Nanobody design against ribosomal protein uL29

The target is large ribosomal subunit protein uL29 from the TACK group of archaea.

Target sequence: MPSKKVEELRGMTNEELMERLKEVEKEFFLMEAKRLMGAAEKIHLNKALRREKARILTILRERGIKL

Starting nanobody, numbered sequentially along the chain: QVQLQESGGGLVQAGGSLRLSCAASGRTSSIYTMGWFRQAPGKEREFVAAITIGLGITNYADSVKGRFTISRDNAKNTVYLQMNSLKPEDTAVYYCAALVDITPDLSKMYWGQGTQVTVSS

In silico complex, binder last:
């Protein structure tokens, strides 16, 4: 059974997925630049962002979007 | 072990343009994103623009959208910041930054030494 997060992403248009991907990349870059959290929290947040990026890219690839 | 070298800063009149360059050297194959921050006197360093090296995804601070454009030349490991319609408020030291993947779960930010941009009214 797909997670609620995956279901939410699959309900998005290609344009919405691309915009979410931009947001994820921005958030990741800013987090690393500012060092907003301690090491343990930073590692956990980094994993969540990487997972979301991977899910978005997988859905776009399934839809035939060239990246 | 990534070194970043900025160039292109200088003095320009309001309404003018400048193009900043940032060349990366060292172990550049793990660079994931490159971008620019700036720091005006007495202020915190703030985000300006970033571009992902693989997919070319760009992000901009609201204050520079429509005026600044970030681009890349992956063959030269170089990113550029084209700054148009410059305002005195854009006066700052501009720092190049590179986000590097150390492990699948750990990243590190490398910083350049900065280049001064001064916009006179």
């Amino acid at each position: 059974m797909p997670s609620k997060k995956v279901e939410e992403l699959r309900g998005m248009t290609n344009e919405e997925l691309m915009e979410r991907l931009k947001e994820v990349e921005k958030e990741f870059f800013l987090m690393e630049a500012k060092r907003l959290m301690g090491a343990a929290e930073k590692i956990h947040l980094n994993k969540a962002l990487r997972r979301e990026k991977a899910r978005i890219l997988t859905i776009l690839r399934e839809r035939g979007i060239k990246l | 072990q990534v070194q970043l070298q900025e160039s292109g800063g200088g003095l320009v009149q309001a309404g003018g343009s400048l193009r900043l360059s940032c060349a990366a050297s060292g172990r550049t194959s793990s660079i994931y994103t490159m971008g620019w921050f700036r720091q005006a006197p007495g202020k915190e360093r703030e985000f300006v623009a970033a571009i992902t090296i693989g997919l070319g995804i760009t992000n901009y601070a609201d204050s520079v959208k429509g005026r600044f454009t970030i681009s890349r030349d992956n063959a030269k490991n170089t990113v550029y910041l084209q700054m148009n319609s410059l305002k005195p408020e854009d006066t700052a030291v501009y720092y190049c930054a590179a986000l590097v993947d150390i492990t699948p779960d750990l990243s590190k930010m490398y910083w350049g030494q900065g280049t001064q941009v001064t916009v006179s009214s």

All structures and effects on binding described here are computer predictions, not measurements.

Q: In the binder's CDR2, Thr52 rests against the target's Glu25. What does T52R do?

A: The edit is predicted to be damaging, and the complex has no reliable modelled arrangement. Arginine could in principle pair with glutamate, but it may be too long for a space that threonine fills. The starting design remains the parent sequence.

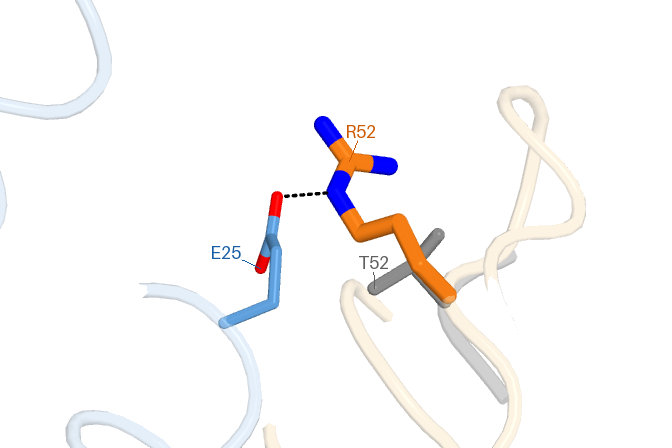
T52R near target Glu25, with the old side chain in gray, the new one in orange and target residues in blue, as in all the close-ups. Here and below, any dashes link polar atoms that lie close in one sampled model; some don't hold up in repeat predictions, and the text doesn't count them.

Q: Gly35 in CDR1 only grazes the target's Phe29. How does G35R fare?

A: Severe damage is predicted, with no dependable docking. Several binder residues surround target Phe29, and a long, charged side chain probably crowds them. The parent sequence stays.

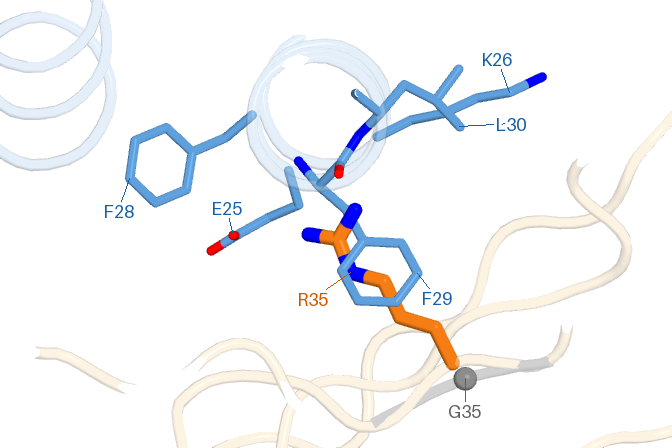
G35R laid onto the parent's pose, with target Glu25, Lys26, Phe28, Phe29 and Leu30.

Q: Tyr32 in CDR1 hydrogen-bonds to target Glu25 and Lys53 and touches Phe28. In CDR3, Leu99 lies against target Phe28, Phe29 and Glu32, while Ser107 touches target Glu32 and hydrogen-bonds to Arg50. What follows from Y32K, L99R and S107T together?

A: The combination is predicted to be advantageous and becomes the parent sequence. Lys32 has no lasting contact, Arg99 keeps leucine's three partners, and Thr107 hydrogen-bonds to target Glu32. The binder's Pro104 gains a backbone hydrogen bond to target Asn46. Arginine plausibly suits a patch of aromatic rings flanked by glutamates, but no single edit can be credited.

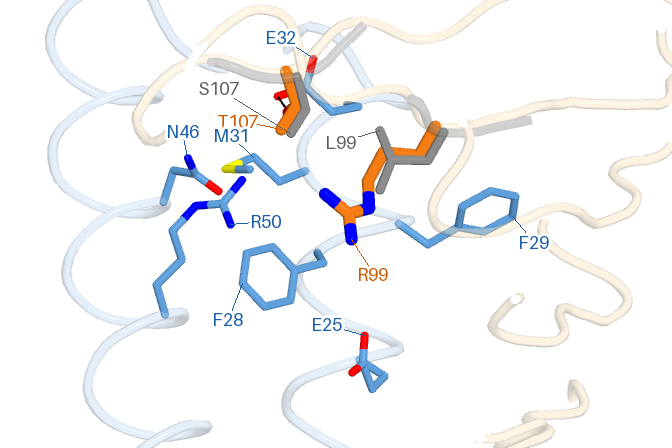
L99R and S107T with target Glu25, Phe28, Phe29, Met31, Glu32, Asn46 and Arg50.

Q: Leu55 in CDR2 touches target Leu67, and Arg99 lies on target Phe28, Phe29 and Glu32. Asp105 in CDR3 meets target Lys47 and makes a backbone hydrogen bond to Asn46. What about L55D, R99K and D105N?

A: This set is predicted to be highly damaging and is dropped. No trustworthy pose emerges. Putting a charge beside a leucine, losing arginine's flat end group and removing an acid near a lysine could each contribute.

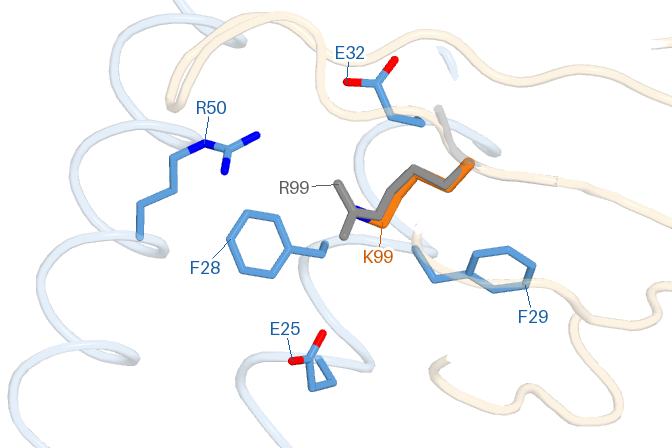
R99K laid onto the parent's pose, with target Glu25, Phe28, Phe29, Glu32 and Arg50.

Q: With Arg99 still against target Phe28, Phe29 and Glu32, what is the effect of R99D alone?

A: The prediction is again severely damaging, and the binder's placement becomes uncertain. Aspartate is probably too short to cover the rings, and its charge would be repelled by the target's glutamates. Arg99 stays.

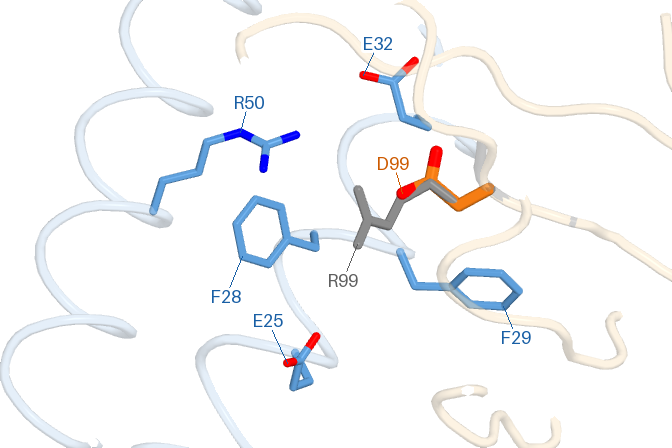
R99D laid onto the parent's pose, with target Glu25, Phe28, Phe29, Glu32 and Arg50.

Q: Leu55 contacts Leu67, the target's last residue. What happens with L55V?

A: Valine is predicted to be damaging, so leucine is kept. Val55 still touches target Leu67, and the contacts offer no clear explanation. The shorter side chain may simply cover less surface.

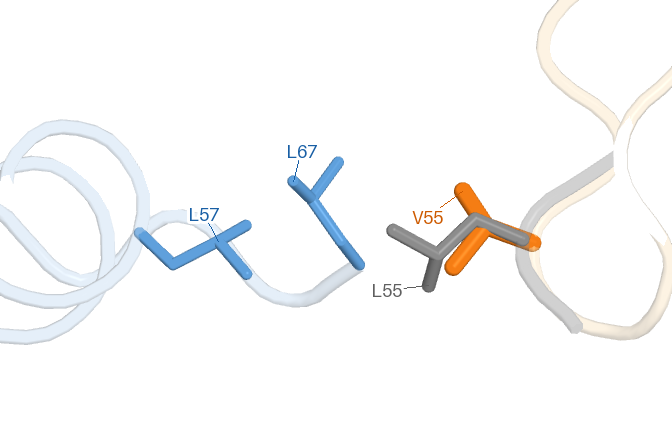
L55V with target Leu57 and Leu67.

Q: How does R99Q, at the position facing target Phe28, Phe29 and Glu32, compare with the parent sequence?

A: It is predicted to be damaging and is not adopted. Gln99 touches target Phe29 and Glu32 and hydrogen-bonds to the backbone of Phe28. However, the binder's Pro104 and Asp105 lose their backbone hydrogen bonds to target Asn46, and its Lys32 comes near the like-charged target Arg50. Neutral glutamine costs less than aspartate, suggesting that both charge and reach matter here.

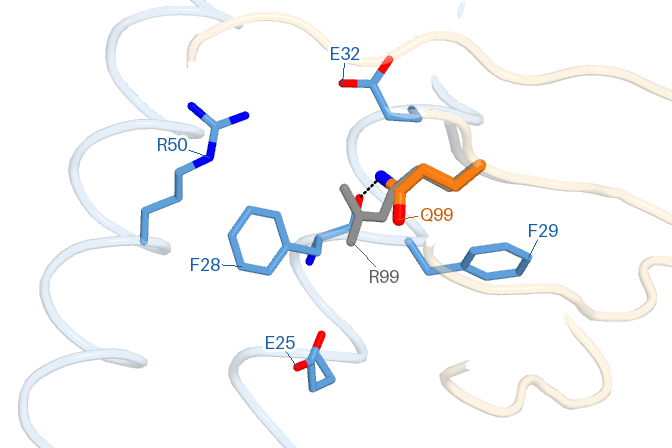
R99Q with target Glu25, Phe28, Phe29, Glu32 and Arg50.

Q: Ala50 in CDR2 touches only target Phe29. What does A50L do?

A: This edit is predicted to be advantageous and joins the parent sequence. Leu50 reaches target Glu25 and Lys26 as well as Phe29, and the binder's Asn59 now leans on target Lys22. Two backbone hydrogen bonds disappear, from binder Thr58 to target Lys22 and from binder Pro104 to target Asn46. Leucine likely fills a gap along the helix, where even charged residues offer nonpolar stems.

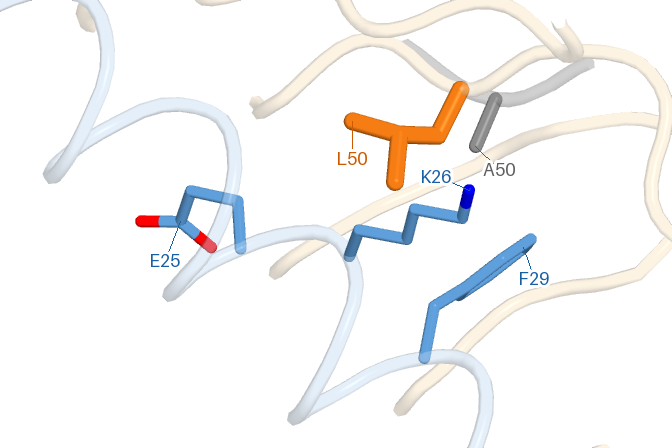
A50L with target Glu25, Lys26 and Phe29.

Q: Gly35 brushes target Phe29, and Leu50 spans target Glu25, Lys26 and Phe29. Asn59 in CDR2 touches target Lys22 and Lys26 and hydrogen-bonds to the Lys22 backbone. How do G35A, L50I and N59T fare together?

A: Modest as they look, they are predicted to be very damaging and are discarded. The model finds no convincing docked position. An added methyl and two side chains that branch close to the backbone could each disturb a snug fit, and this trial cannot separate them.

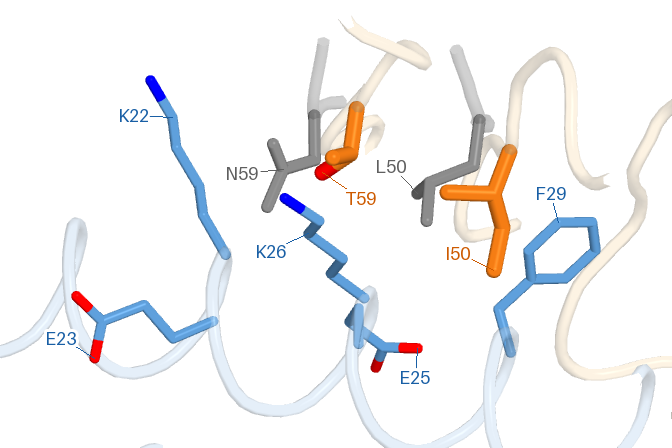
L50I and N59T with target Lys22, Glu23, Glu25, Lys26 and Phe29.

Q: Leu50 covers target Glu25, Lys26 and Phe29. What comes of L50N?

A: A damaging effect is predicted, and Leu50 remains. Asn50 keeps only target Phe29, although the binder's Pro104 regains its backbone hydrogen bond to target Asn46. Asparagine resembles leucine in outline, but its smaller, polar end probably fills this space poorly.

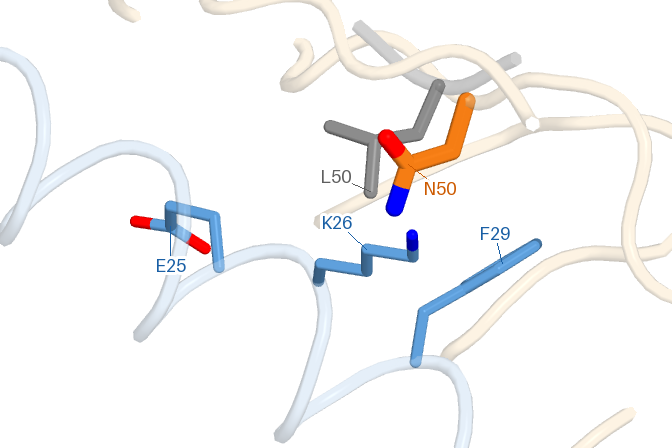
L50N with target Glu25, Lys26 and Phe29.

Q: Ile57 in CDR2 sits on target Leu21, Lys22 and Glu25, Asn59 meets target Lys22 and Lys26, and Thr107 hydrogen-bonds to target Glu32. What is the result of I57Q, N59K and T107L?

A: The trio is predicted to be severely damaging, leaving the parent sequence unchanged. The pose cannot be assigned reliably. The edits make a nonpolar contact polar, place a lysine beside two target lysines and remove a hydrogen-bonding hydroxyl, and any of these might be responsible.

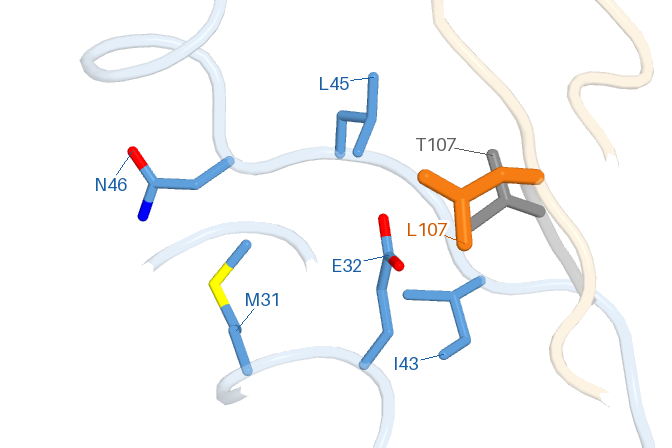
T107L with target Met31, Glu32, Ile43, Leu45 and Asn46.

Q: What if L50V replaces the leucine lying across target Glu25, Lys26 and Phe29?

A: Valine is predicted to be damaging and is set aside. Like alanine and asparagine, it reaches only target Phe29. The binder's Ala97 picks up a contact with that ring, but Arg99 loses a salt bridge that it makes to target Glu25 in the parent. Being nonpolar seems insufficient at position 50 without leucine's reach.

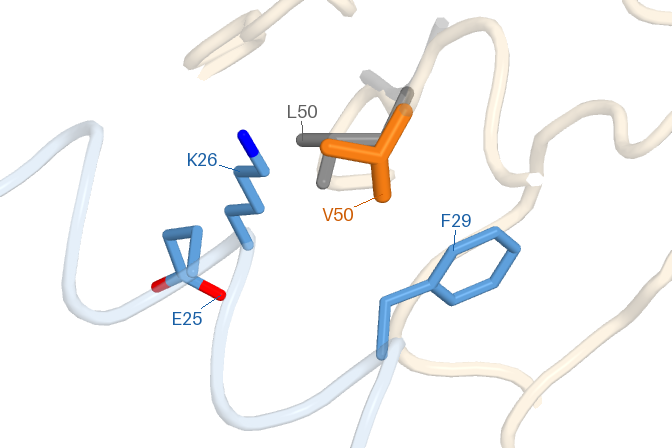
L50V with target Glu25, Lys26 and Phe29.

Q: Leu106 in CDR3 makes only glancing contact with target Asn46. What does L106Y change?

A: Tyrosine is predicted to be tolerated, with no gain to carry forward. Tyr106 finds no steady partner, while binder Asp105 loses its backbone hydrogen bond to target Asn46 and binder Thr107 packs less against target Glu32. This side chain probably lies outside the main interface.

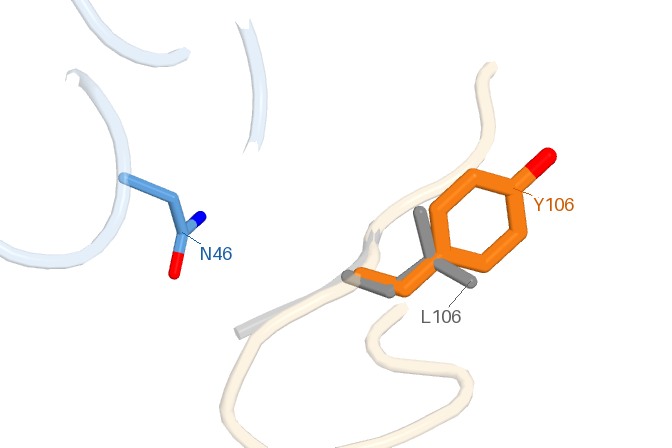
L106Y with target Asn46.

Q: Pro104 in CDR3 hydrogen-bonds through its backbone to target Arg50. How does P104M fare?

A: It is predicted to be tolerated, and the parent sequence keeps proline. Met104 makes the same bond, though binder Arg99 loses its salt bridge to target Glu25. A contact made by the backbone likely leaves some freedom in the side chain.

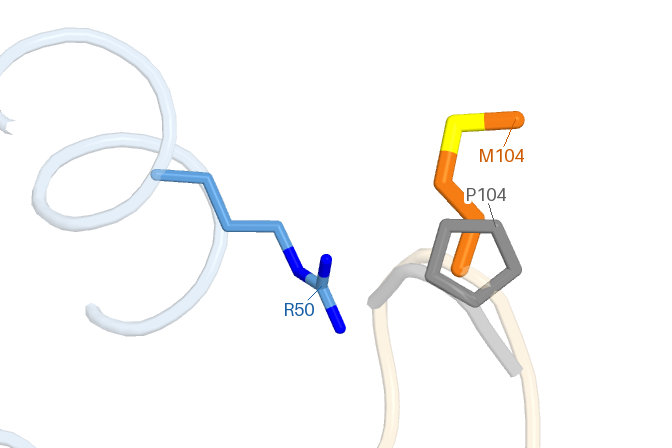
P104M with target Arg50.

Q: Gly35 lies just within reach of target Phe29. What does G35A do on its own?

A: Even this single methyl is predicted to be severely damaging, and no credible pose remains, so glycine stays. The edit could by itself account for the result of G35A with L50I and N59T. Since arginine also fares badly, there is probably no room for a side chain, whether because of target Phe29 or the binder's own packing.

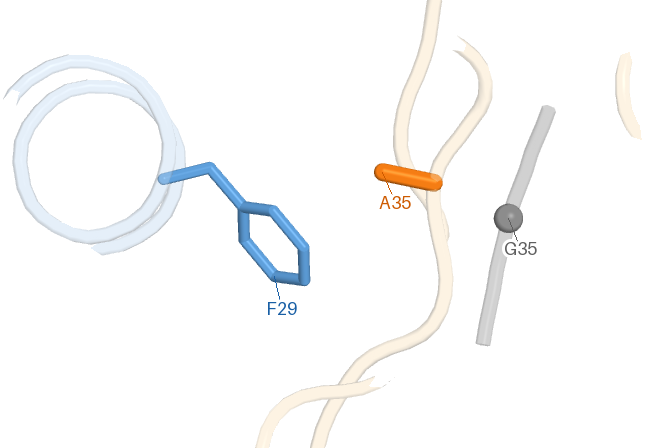
G35A with target Phe29.

Q: Leu55 now touches both target Leu57 and Leu67. What is the effect of L55R?

A: The swap is predicted to be tolerated but is not retained. Arg55 keeps both leucine contacts while approaching the positive target Lys53, and binder Ile57 loses touch with target Glu25. Arginine's long stem may stand in for leucine in a way that short valine cannot.

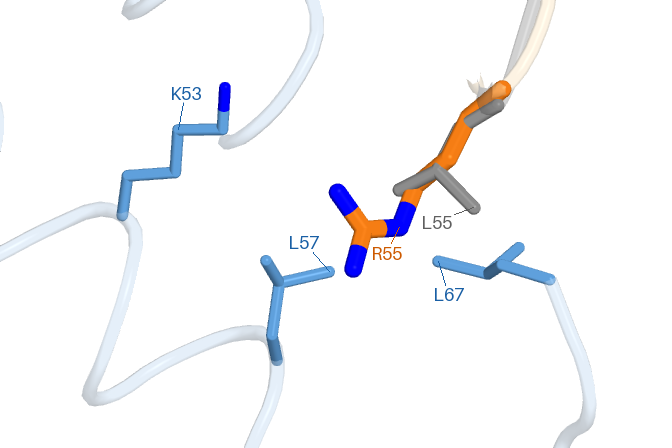
L55R with target Lys53, Leu57 and Leu67.

Q: Asp105 now forms a salt bridge with target Arg50, touches Ile43 and makes a backbone hydrogen bond to Asn46. What follows from D105S?

A: Serine is predicted to be strongly damaging, and aspartate is kept. Ser105 instead bonds backbone to backbone with target Leu45. The binder's Ile102 and Leu106 meet target Lys42, and its Ala97 meets target Phe29. Meanwhile, binder Pro104 loses its bond to target Arg50, and Arg99 and Thr107 lose contacts with target Glu32. The salt bridge probably anchors CDR3, which shifts without it.

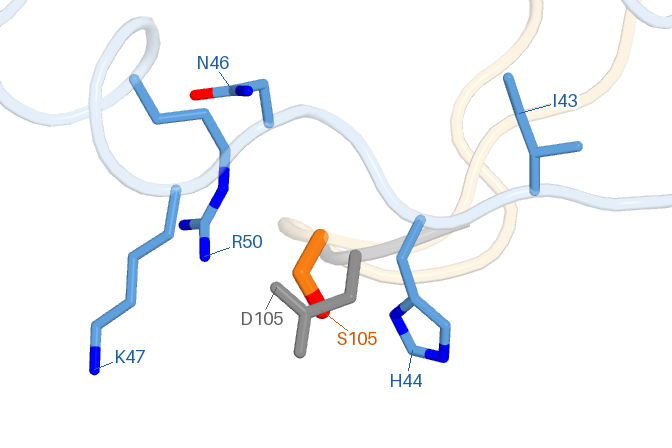
D105S with target Ile43, His44, Asn46, Lys47 and Arg50.

Q: Asp101 in CDR3 paired with target Arg50 in the starting design but has no persistent contact in the parent sequence. What does D101G do?

A: The edit is predicted to be advantageous and is carried forward. Gly101 has no steady target contact either, so contacts do not explain the gain. Glycine may let the loop bend more comfortably, or removing an unpaired charge may help.

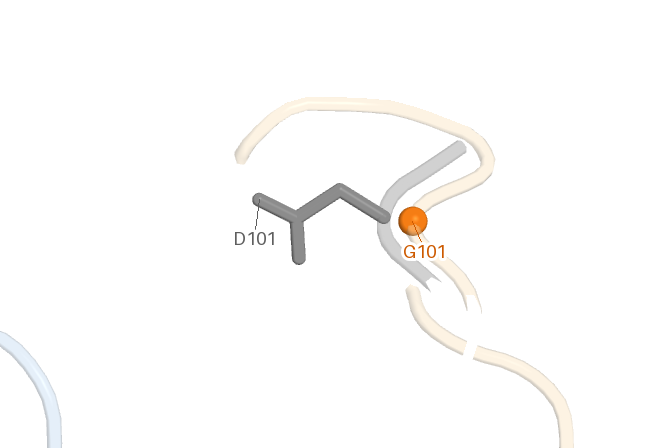
D101G, with no target residue close enough to be drawn.

The best design overall carries Y32K, A50L, L99R, D101G and S107T. It is predicted to be far better than the start, with a confidently modelled interface.

Final sequence: QVQLQESGGGLVQAGGSLRLSCAASGRTSSIKTMGWFRQAPGKEREFVALITIGLGITNYADSVKGRFTISRDNAKNTVYLQMNSLKPEDTAVYYCAARVGITPDLTKMYWGQGTQVTVSS

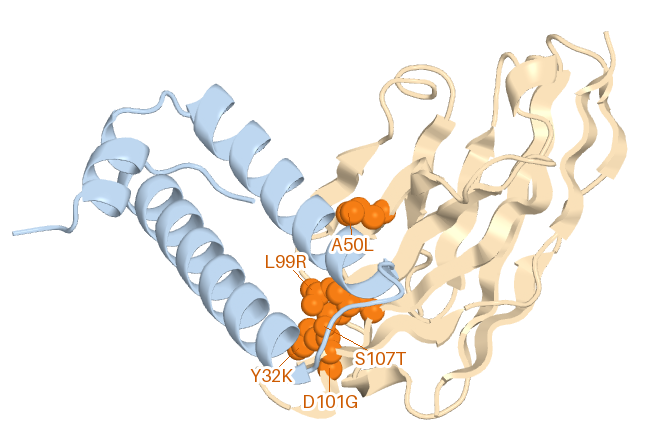
The final complex, with the target in pale blue, the binder in pale orange and side chains that differ from the start as orange spheres.

The predictions favor a close, largely nonpolar fit around the target's Phe29, Leu30 and Ala33. The binder supplies it through Thr33, Leu50, Ala97 and Met109, together with framework residues Phe37, Phe47 and Trp111. Position 35 is best left as glycine, and position 50 prefers leucine to shorter or polar side chains. Arginine at 99, against target Phe28, Phe29 and Glu32, is favored over glutamine and especially over aspartate.

Toward the edges, the predictions favor an aspartate at binder position 105 to pair with target Arg50, and a side chain at 55 long enough to cover target Leu57 and Leu67. The best design also keeps binder Ile57 and Asn59 against target Lys22 and Thr107 bonded to target Glu32, though these were never varied alone. Binder positions 104 and 106 allow some variation, and 101 does better as glycine than as aspartate. The changes to avoid are arginine at 52, any added bulk at 35, a negative charge at 99 and loss of the acid at 105.